A binder for this site on human Rho GTPase-activating protein 6 (ARHGAP6) had to cover a largely polar surface, with lysines and arginines projecting from helices beside a loop rich in glycine and serine. Such groups are well solvated, so burying them costs energy that new contacts must repay. All structures and binding outcomes described here were computed predictions, and none was measured.

Target sequence: LSLNPIYRQVPRLVDSCCQHLEKHGLQTVGIFRVGSSKKRVRQLREEFDRGIDVSLEEEHSVHDVAALLKEFLRDMPDPLLTRELYTAFINTLLLEPEEQLGTLQLLIYLLPPCNCDTLHRLLQFLSIVARHADDNISKDGQEVTGNKMTSLNLATIFGPNLLHKQKSSDKEFSVQSSARAEESTAIIAVVQKMIENYEALF

Starting antibody Fv: VH: EVQLVQSGAEVKKPGESLKISCKGSGYSFTNYWIGWVRQMPGKGLEWMGIIYPGDSYTRYSPSFQGQVTISADKSISTAYLQWSSLKASDTAMYYCARTPYDEYDSYWFDYWGQGTLVTVSS VL: QSVLTQPPSVSGAPGQRVTISCTGSSSNIGEGYDVHWYQQLPGTAPKLLIYGNSNRPSGVPDRFSGSKSGTSASLAITGLQSEDEADYYCQSYDDSLSAYVFGGGTKLTVL

A model of the two together, with the target as the first chain:
Amino acid sequence: LSLNPIYRQVPRLVDSCCQHLEKHGLQTVGIFRVGSSKKRVRQLREEFDRGIDVSLEEEHSVHDVAALLKEFLRDMPDPLLTRELYTAFINTLLLEPEEQLGTLQLLIYLLPPCNCDTLHRLLQFLSIVARHADDNISKDGQEVTGNKMTSLNLATIFGPNLLHKQKSSDKEFSVQSSARAEESTAIIAVVQKMIENYEALF
Amino acid sequence: EVQLVQSGAEVKKPGESLKISCKGSGYSFTNYWIGWVRQMPGKGLEWMGIIYPGDSYTRYSPSFQGQVTISADKSISTAYLQWSSLKASDTAMYYCARTPYDEYDSYWFDYWGQGTLVTVSS
Amino acid sequence: QSVLTQPPSVSGAPGQRVTISCTGSSSNIGEGYDVHWYQQLPGTAPKLLIYGNSNRPSGVPDRFSGSKSGTSASLAITGLQSEDEADYYCQSYDDSLSAYVFGGGTKLTVL
Repeated sequence: LSLNPIYRQVPRLVDSCCQHLEKHGLQTVGIFRVGSSKKRVRQLREEFDRGIDVSLEEEHSVHDVAALLKEFLRDMPDPLLTRELYTAFINTLLLEPEEQLGTLQLLIYLLPPCNCDTLHRLLQFLSIVARHADDNISKDGQEVTGNKMTSLNLATIFGPNLLHKQKSSDKEFSVQSSARAEESTAIIAVVQKMIENYEALF
Repeated sequence: EVQLVQSGAEVKKPGESLKISCKGSGYSFTNYWIGWVRQMPGKGLEWMGIIYPGDSYTRYSPSFQGQVTISADKSISTAYLQWSSLKASDTAMYYCARTPYDEYDSYWFDYWGQGTLVTVSS
Repeated sequence: QSVLTQPPSVSGAPGQRVTISCTGSSSNIGEGYDVHWYQQLPGTAPKLLIYGNSNRPSGVPDRFSGSKSGTSASLAITGLQSEDEADYYCQSYDDSLSAYVFGGGTKLTVL
């Protein structure tokens, strides 16, 4: 059951993108790693920013919606996991393995309530994407191509956007996604652990 | 200085296997894509596929899916293009090239290897 | 089969202006994807010439310029010089193929 925004403090943009991708993007090979139309993504972002009740439909490209979600998270003034907790999140990897999940639960509890709710929605969604990564056989014997996006792949993409020390540049010709991907392996490992253990963290 | 250095030219017979390499230096190897591009004698450029060495995610052009294997060993900053059974039609120049990645637009290949000539003949 | 169409050849005299077209479709350039250009001098690897439709990397002379409109892009070379004799390729991304695509290439001859 997807929670109504009235029940949780999740930005409409985030919830709408997750819903659209859960419905249309779970079998899309390379979702989040395929280029999108900058023009269309900008248009959608402007509609959400104006408070228009945007309805994401089948005609909206899953790749544009994926890019919109990534852009929103990247452009937050403070990253979703917050600059304040950066060191604490990274240092969970230094703990004994049996202590790591409990510490992540505590750190998540320390987030502002809206950040916690948004993280909950996002990790729920990313865990679903990861579960559809592998090829499988449908109930009627048909081969179903998986999306090829493992939890590691998703953490590699989302990690730098969720947890970093510096505010991202929004310059027009930026290789900022590549520069953010140069952040430590630790950021990616933390986010991967969160995706893989979503149920235990909430 | 960013460099992509490819392994040397190869002369092979049909049916043989081959693995050619592309070693990156002067940048964070795991944080940039490596693409492979074929150029048949006297012909244009064809994108074969791409790998992100940081997490080994690979993707192939439809024309090359199932024809080659792209891989990387990030511990030695090296990407590979591999055939299990060469054909005479695989005779070509093969380039590796680096590309950054962003959330919006198409990607450009900003640095290229020198190329590896593969000749497949009996 | 090239998804992006380029003329097979163009020519010009030293000092003149030439243009090289790159024609795509609604699934690539027409979707709003950027066009990039590469120069391949004889016997060498391709080199990035223009990225993001119109940006020049460091070291590329300003007599090279790029533009994009609708489903097509264009590379312009002014003040043509003998060292400009090369093959030129456009490149973009195609939604329907989920793939990088190159043009068929254009051989520039300096007369």

Numbering is sequential along each chain. Antibody residues are marked VH or VL, and unmarked residues belong to the target. In the starting model, Arg33 lay against VH Trp33, VH Tyr52 and VH Tyr57 and formed a salt bridge with VH Asp55. In CDR-H3, VH Glu103 paired with Arg74, while VH Tyr104 hydrogen-bonded to Ser36, Glu71 and Arg74. A script chose the substitutions, building each mutant on the current lead.

The first mutant, VH Asp105Gly with VL Glu31Ala, was predicted to come out level with the starting design. VH Asp105 had only grazed Gly35, Ser36 and Lys38, so glycine had little to give up. VL Ala31 lost the backbone hydrogen bond that glutamate had made to Arg40. In the shifted pose, VH Tyr104 reached Ala67 but released its bond to Arg74. Neither substitution was kept.

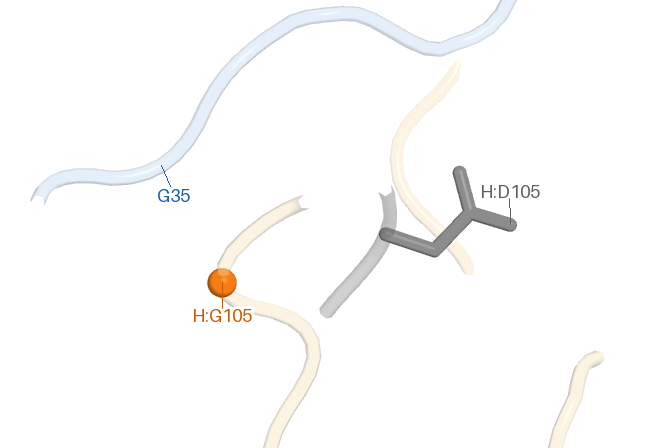
VH Asp105Gly near Gly35, with the old binder laid onto the new pose, the old side chain in gray, the new residue in orange and the target in blue. Throughout, dashed lines are the polar contacts of just the one model drawn; a bond that most other predictions lack is treated as absent in the text.

What VH Asn31Tyr with VL Asp95Ser did, basically, was leave predicted binding as it was. The asparagine had brushed Ser178 and Ala181, whereas the longer tyrosine rested against Ala181 and Ser184 and hydrogen-bonded to the Ala181 backbone. VL position 95 had no lasting contact in either form. The added contacts brought no evident benefit, and the starting design remained the lead.

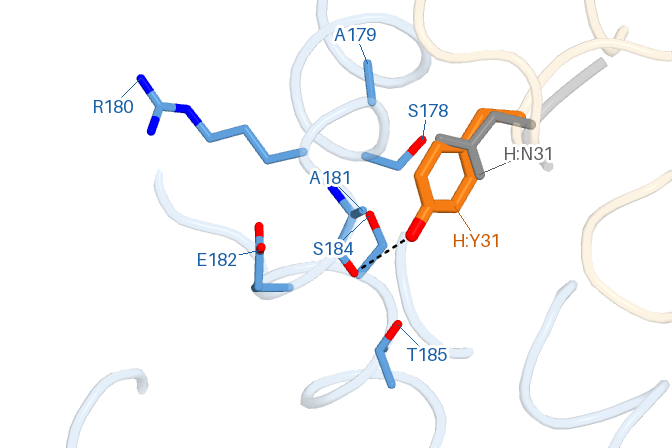
VH Asn31Tyr beside Ser178, Ala181 and Ser184.

When VL Glu31Ala was modeled alone, the complex was stabilized. Alanine kept the backbone hydrogen bond to Arg40 and added another to Ser37, neither of which requires a long side chain. The pose moved, bringing VH Arg59 against Val34 and VH Asp105 against Arg33. The smaller residue may have let CDR-L1 settle more favorably, and the comparison suggested that VH Asp105Gly had canceled this benefit in the first mutant. The single mutant became the current lead.

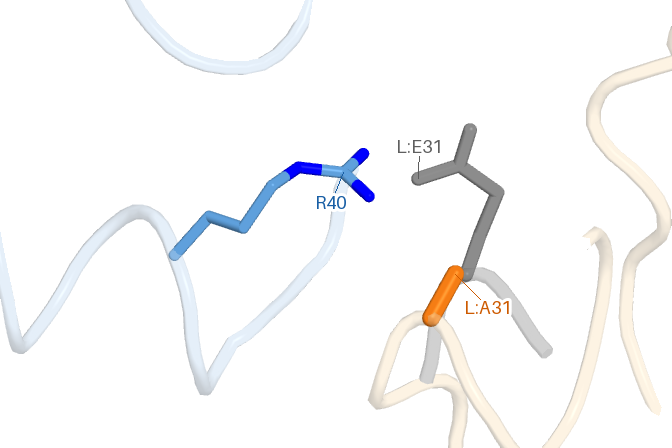
VL Glu31Ala beside Arg40.

Under VH Asp105Ser, VH Ser106Gly and VL Asp95Ser, predicted affinity went up. The contacts did not readily explain this. In the lead's pose, VH Asp105 had formed a salt bridge with Lys70 and VL Asp95 another with Arg40, yet none of the new residues touched the target consistently. The antibody repositioned, with VH Asp55 gaining a hydrogen bond to Thr156 and VH Tyr57 meeting Lys148, so the benefit may have been indirect. All three substitutions were carried forward.

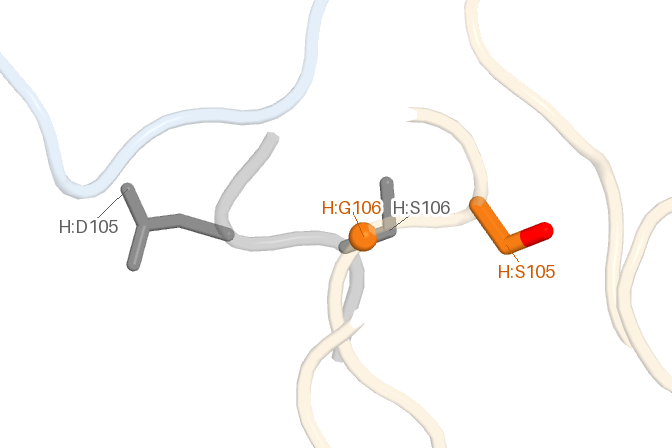
VH Asp105Ser and VH Ser106Gly, with the old binder laid onto the new pose.

A mutant combining VH Asn31Thr, VH Glu103Leu, VH Ser105Glu and VL Ser98Phe was expected to finish even with the current lead. VH Leu103 exchanged the Arg74 salt bridge for packing along Ala67, Lys70, Glu71, Arg74 and Phe173. VH Glu105 paired with Lys70, VH Thr31 bonded to the Val175 backbone, and VL Phe98 covered Val29 and Val34. Losses elsewhere, including the contact of VH Tyr57 with Lys148, may have offset these additions. The set was dropped.

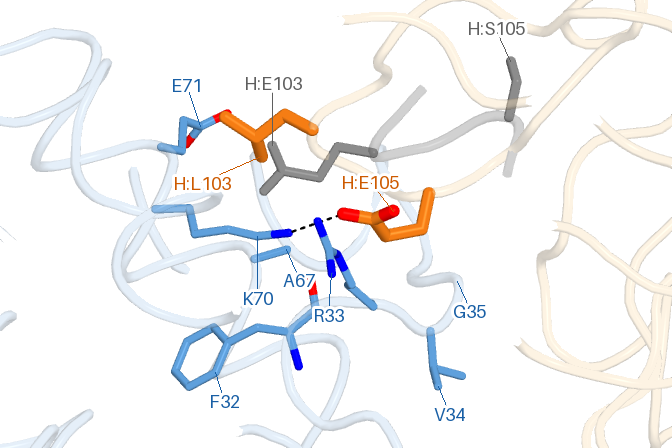
VH Glu103Leu and VH Ser105Glu among Arg33, Val34, Ala67, Lys70 and Glu71.

What VH Gly106Asn did was reduce predicted binding slightly. Asparagine offered a hydrogen bond to the Ser36 backbone, where glycine had made no stable contact. However, the main-chain bond with Ser36 passed from VH Glu103 to VH Tyr104, and VH Tyr101 came away from Arg33. The new bond apparently did not quite pay for the rearrangement, and glycine was retained.

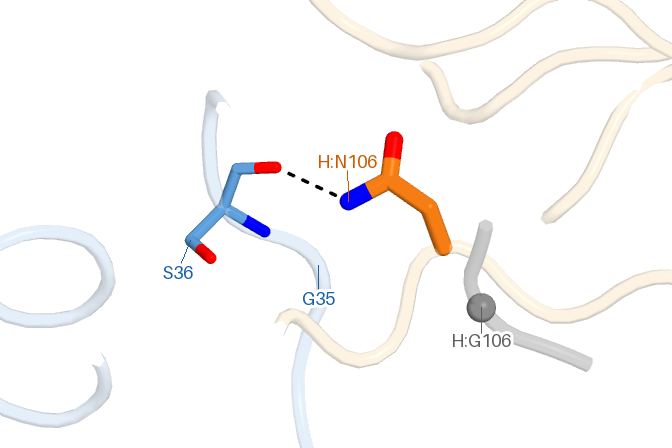
VH Gly106Asn beside Gly35 and Ser36.

When VH Ser105Glu and VH Gly106Ser were modeled together, the complex was destabilized. The glutamate again lay against Arg33 and Val34 and paired with Lys70, while the new serine only skimmed Lys38. Neither predecessor had held a contact, but the accompanying shift cost VH Asp55 its hydrogen bond to Thr156. A complementary charge pair was thus no guarantee of improvement. The blame could not be assigned to either substitution, and both were discarded.

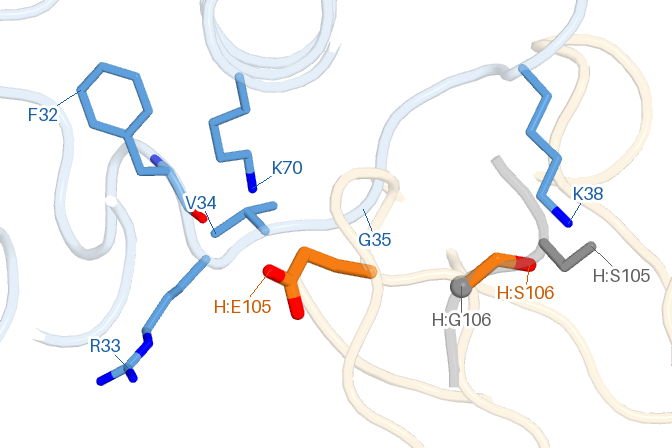
VH Ser105Glu and VH Gly106Ser near Arg33, Val34, Lys38 and Lys70, with the old binder laid onto the new pose.

Under VH Glu103Leu, VH Ser105Glu and VH Gly106His, computed affinity held steady. Leucine replaced the Arg74 salt bridge with packing along the helix from Ala67 to Arg74, and glutamate paired with Lys70. Histidine reached Lys38 and bonded to the Ser36 backbone. Meanwhile VH Tyr57 left Lys148 and Asn153, and VH Asp55 lost its bond to Thr156. Gains in CDR-H3 seemed to be balanced by losses in CDR-H2, and the lead was unchanged.

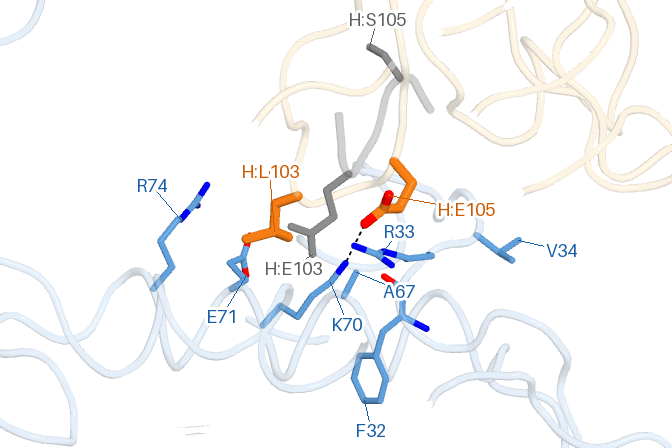
VH Glu103Leu and VH Ser105Glu near Arg33, Val34, Lys70, Glu71 and Arg74.

VH Ile50Trp with VH Gly106Ser was predicted to fall behind the current lead. Neither position engaged the target before or after, but the pose changed and the same CDR-H2 contacts with Lys148, Asn153 and Thr156 were lost. The bulky tryptophan might have disturbed the antibody's own packing. Serine at VH position 106 was also suspect, having now appeared in two weakened mutants, though never alone. The pair was not kept.

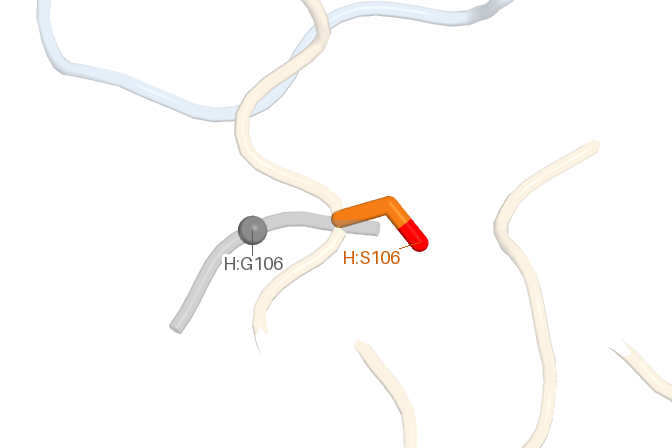
Close-up of VH Gly106Ser.

What VH Pro100Ser, VH Glu103Ile and VH Gly106His did together was boost predicted binding. Isoleucine gave up the Arg74 salt bridge, packed against Lys70, Glu71 and Arg74, and bonded to Lys70 through its backbone. Those charged residues have hydrocarbon stems, which plausibly suited a nonpolar neighbor. Histidine added a bond to the Ser36 backbone and leaned on Lys38. VH Ser100 only grazed Gln176, although removing proline may have freed the loop, and VH Tyr32 now rested against that glutamine. No single substitution could be credited, and all three entered the lead.

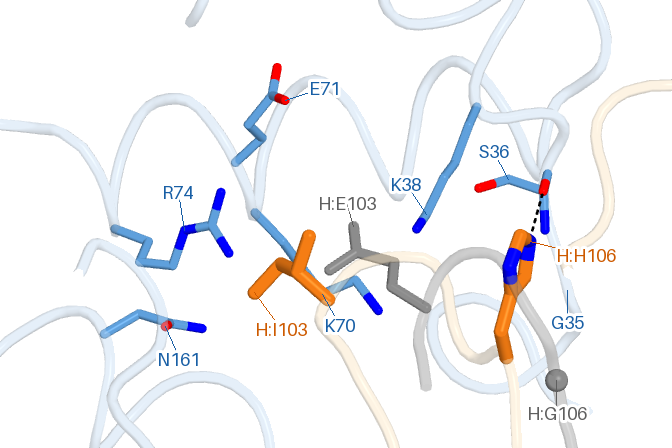
VH Glu103Ile and VH Gly106His among Ser36, Lys38, Lys70, Glu71 and Arg74.

When VH Ser100Pro, VH Ile103Glu and VH His106Asp were modeled, the complex was strongly destabilized. Glutamate recovered the salt bridge with Arg74, and aspartate formed one with Lys38. However, histidine's bond to Ser36 disappeared, along with the main-chain bond between VL Gly32 and Lys38 and the packing of VH Tyr32 against Gln176. The ion pairs may have repaid neither these losses nor the cost of desolvating the carboxylates. The mutant was rejected.

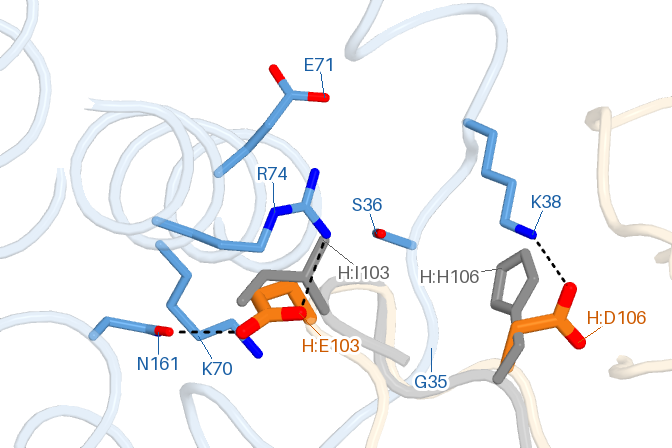
VH Ile103Glu and VH His106Asp near Ser36, Lys38, Lys70 and Arg74.

Under VL Asp34Gln, predicted affinity went down sharply. The aspartate had sat against Lys38 in a salt bridge. With the longer, neutral glutamine, the antibody could not be placed reliably on the target, so its new contacts could not be interpreted. Because this substitution came alone, it suggested that a short acidic partner for Lys38 helped anchor the complex. Aspartate stayed.

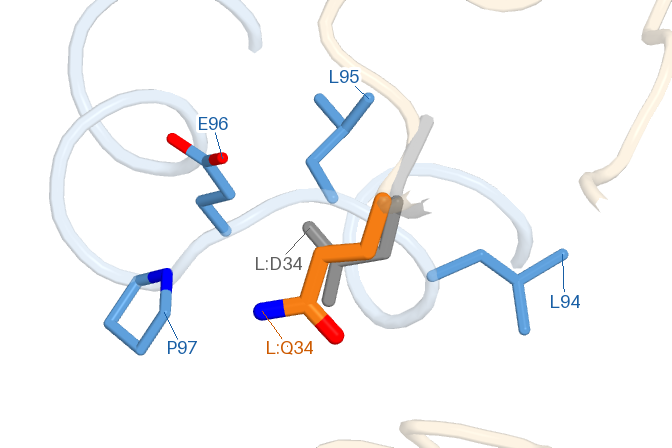
VL Asp34Gln with Leu94, Leu95, Glu96 and Pro97, the old binder laid onto the new pose.

VH Tyr32His with VH Tyr101Met was expected to come out behind the current lead. Histidine kept tyrosine's contact with Gln176 and bonded to the Val175 backbone. Methionine made a main-chain bond with Phe173, where its predecessor had merely brushed Val175. Elsewhere, VH Asp55 stopped packing against Thr156 and VH Tyr57 left Lys148. Loosening of CDR-H2 was a possible cause, but the contacts gave no clear answer. Both tyrosines were retained.

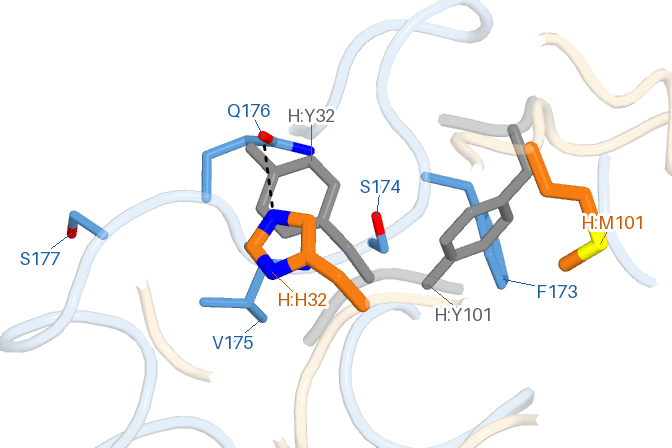
VH Tyr32His and VH Tyr101Met beside Phe173, Val175 and Gln176.

The effect of VH Ser100Pro, VH Ile103Glu and VH His106Thr was to reduce predicted binding greatly. Glutamate formed salt bridges with Arg74 and Lys171, but threonine scarcely reached Ser36 and reproduced neither histidine's hydrogen bond nor its contact with Lys38. A large loss had now occurred with both an acidic and a neutral residue at VH position 106. That pointed to the shared changes: restoring proline, restoring glutamate, removing histidine, or some combination. The lead stood.

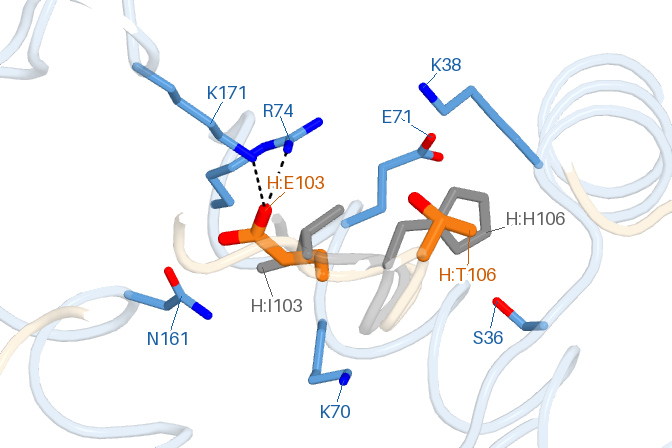
VH Ile103Glu and VH His106Thr near Ser36, Lys38, Arg74 and Lys171.

When VH Ser105Glu, VL Ser95Asp and VL Ser98Tyr were modeled, the stability of the complex was essentially unaffected. In this lead, VH Ser105 already hydrogen-bonded to Lys70 and the Phe32 backbone, and glutamate traded those bonds for a Lys70 salt bridge. VL Tyr98 newly reached Val34 and VL Asp95 grazed Arg40, while VH Tyr107 lost its bond to the Arg33 backbone. The exchanges appeared to cancel, and none was adopted.

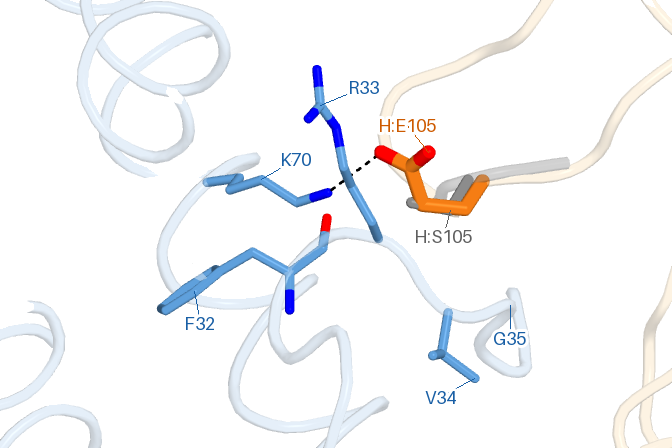
VH Ser105Glu among Phe32, Arg33, Val34, Gly35 and Lys70.

The best design overall differed from the start by VH Pro100Ser, VH Glu103Ile, VH Asp105Ser, VH Ser106His, VL Glu31Ala and VL Asp95Ser. It was predicted to bind far better than the starting antibody, and its interface was modeled with confidence.

Final sequence: VH: EVQLVQSGAEVKKPGESLKISCKGSGYSFTNYWIGWVRQMPGKGLEWMGIIYPGDSYTRYSPSFQGQVTISADKSISTAYLQWSSLKASDTAMYYCARTSYDIYSHYWFDYWGQGTLVTVSS VL: QSVLTQPPSVSGAPGQRVTISCTGSSSNIGAGYDVHWYQQLPGTAPKLLIYGNSNRPSGVPDRFSGSKSGTSASLAITGLQSEDEADYYCQSYDSSLSAYVFGGGTKLTVL

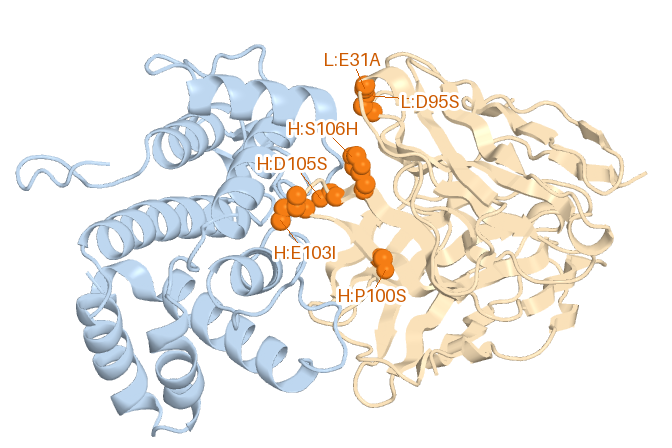
The whole final complex, with the target in pale blue, the antibody in pale orange and the side chains that differ from the start as orange spheres.

The predictions favored a binder that surrounded the target segment from Phe32 to Lys38. Lys38 called for a short acid at VL position 34, the clearest single requirement. Arg33 was held by the aromatic VH Trp33 and VH Tyr57 and the acidic VH Asp55, while VH Tyr104 spanned Ser36, Val41 and Glu71, although these four were never varied. Small alanine was preferred to glutamate at VL position 31, where the backbone did the bonding. In CDR-H3, the favored combination was serine at VH position 100, nonpolar isoleucine at VH 103 against Lys70, Glu71 and Arg74, a small hydroxyl side chain at VH 105, and histidine at VH 106 reaching Ser36 and Lys38.

The predictions disfavored replacing VL Asp34 with glutamine, exchanging VH Tyr32 and VH Tyr101 together, and restoring VH Pro100 and VH Glu103 while removing VH His106. Added acids in CDR-H3 often formed salt bridges with this basic surface, but no mutant that introduced one improved on its lead. The favored designs gained contacts while keeping CDR-H2 seated against Asn153 and Thr156.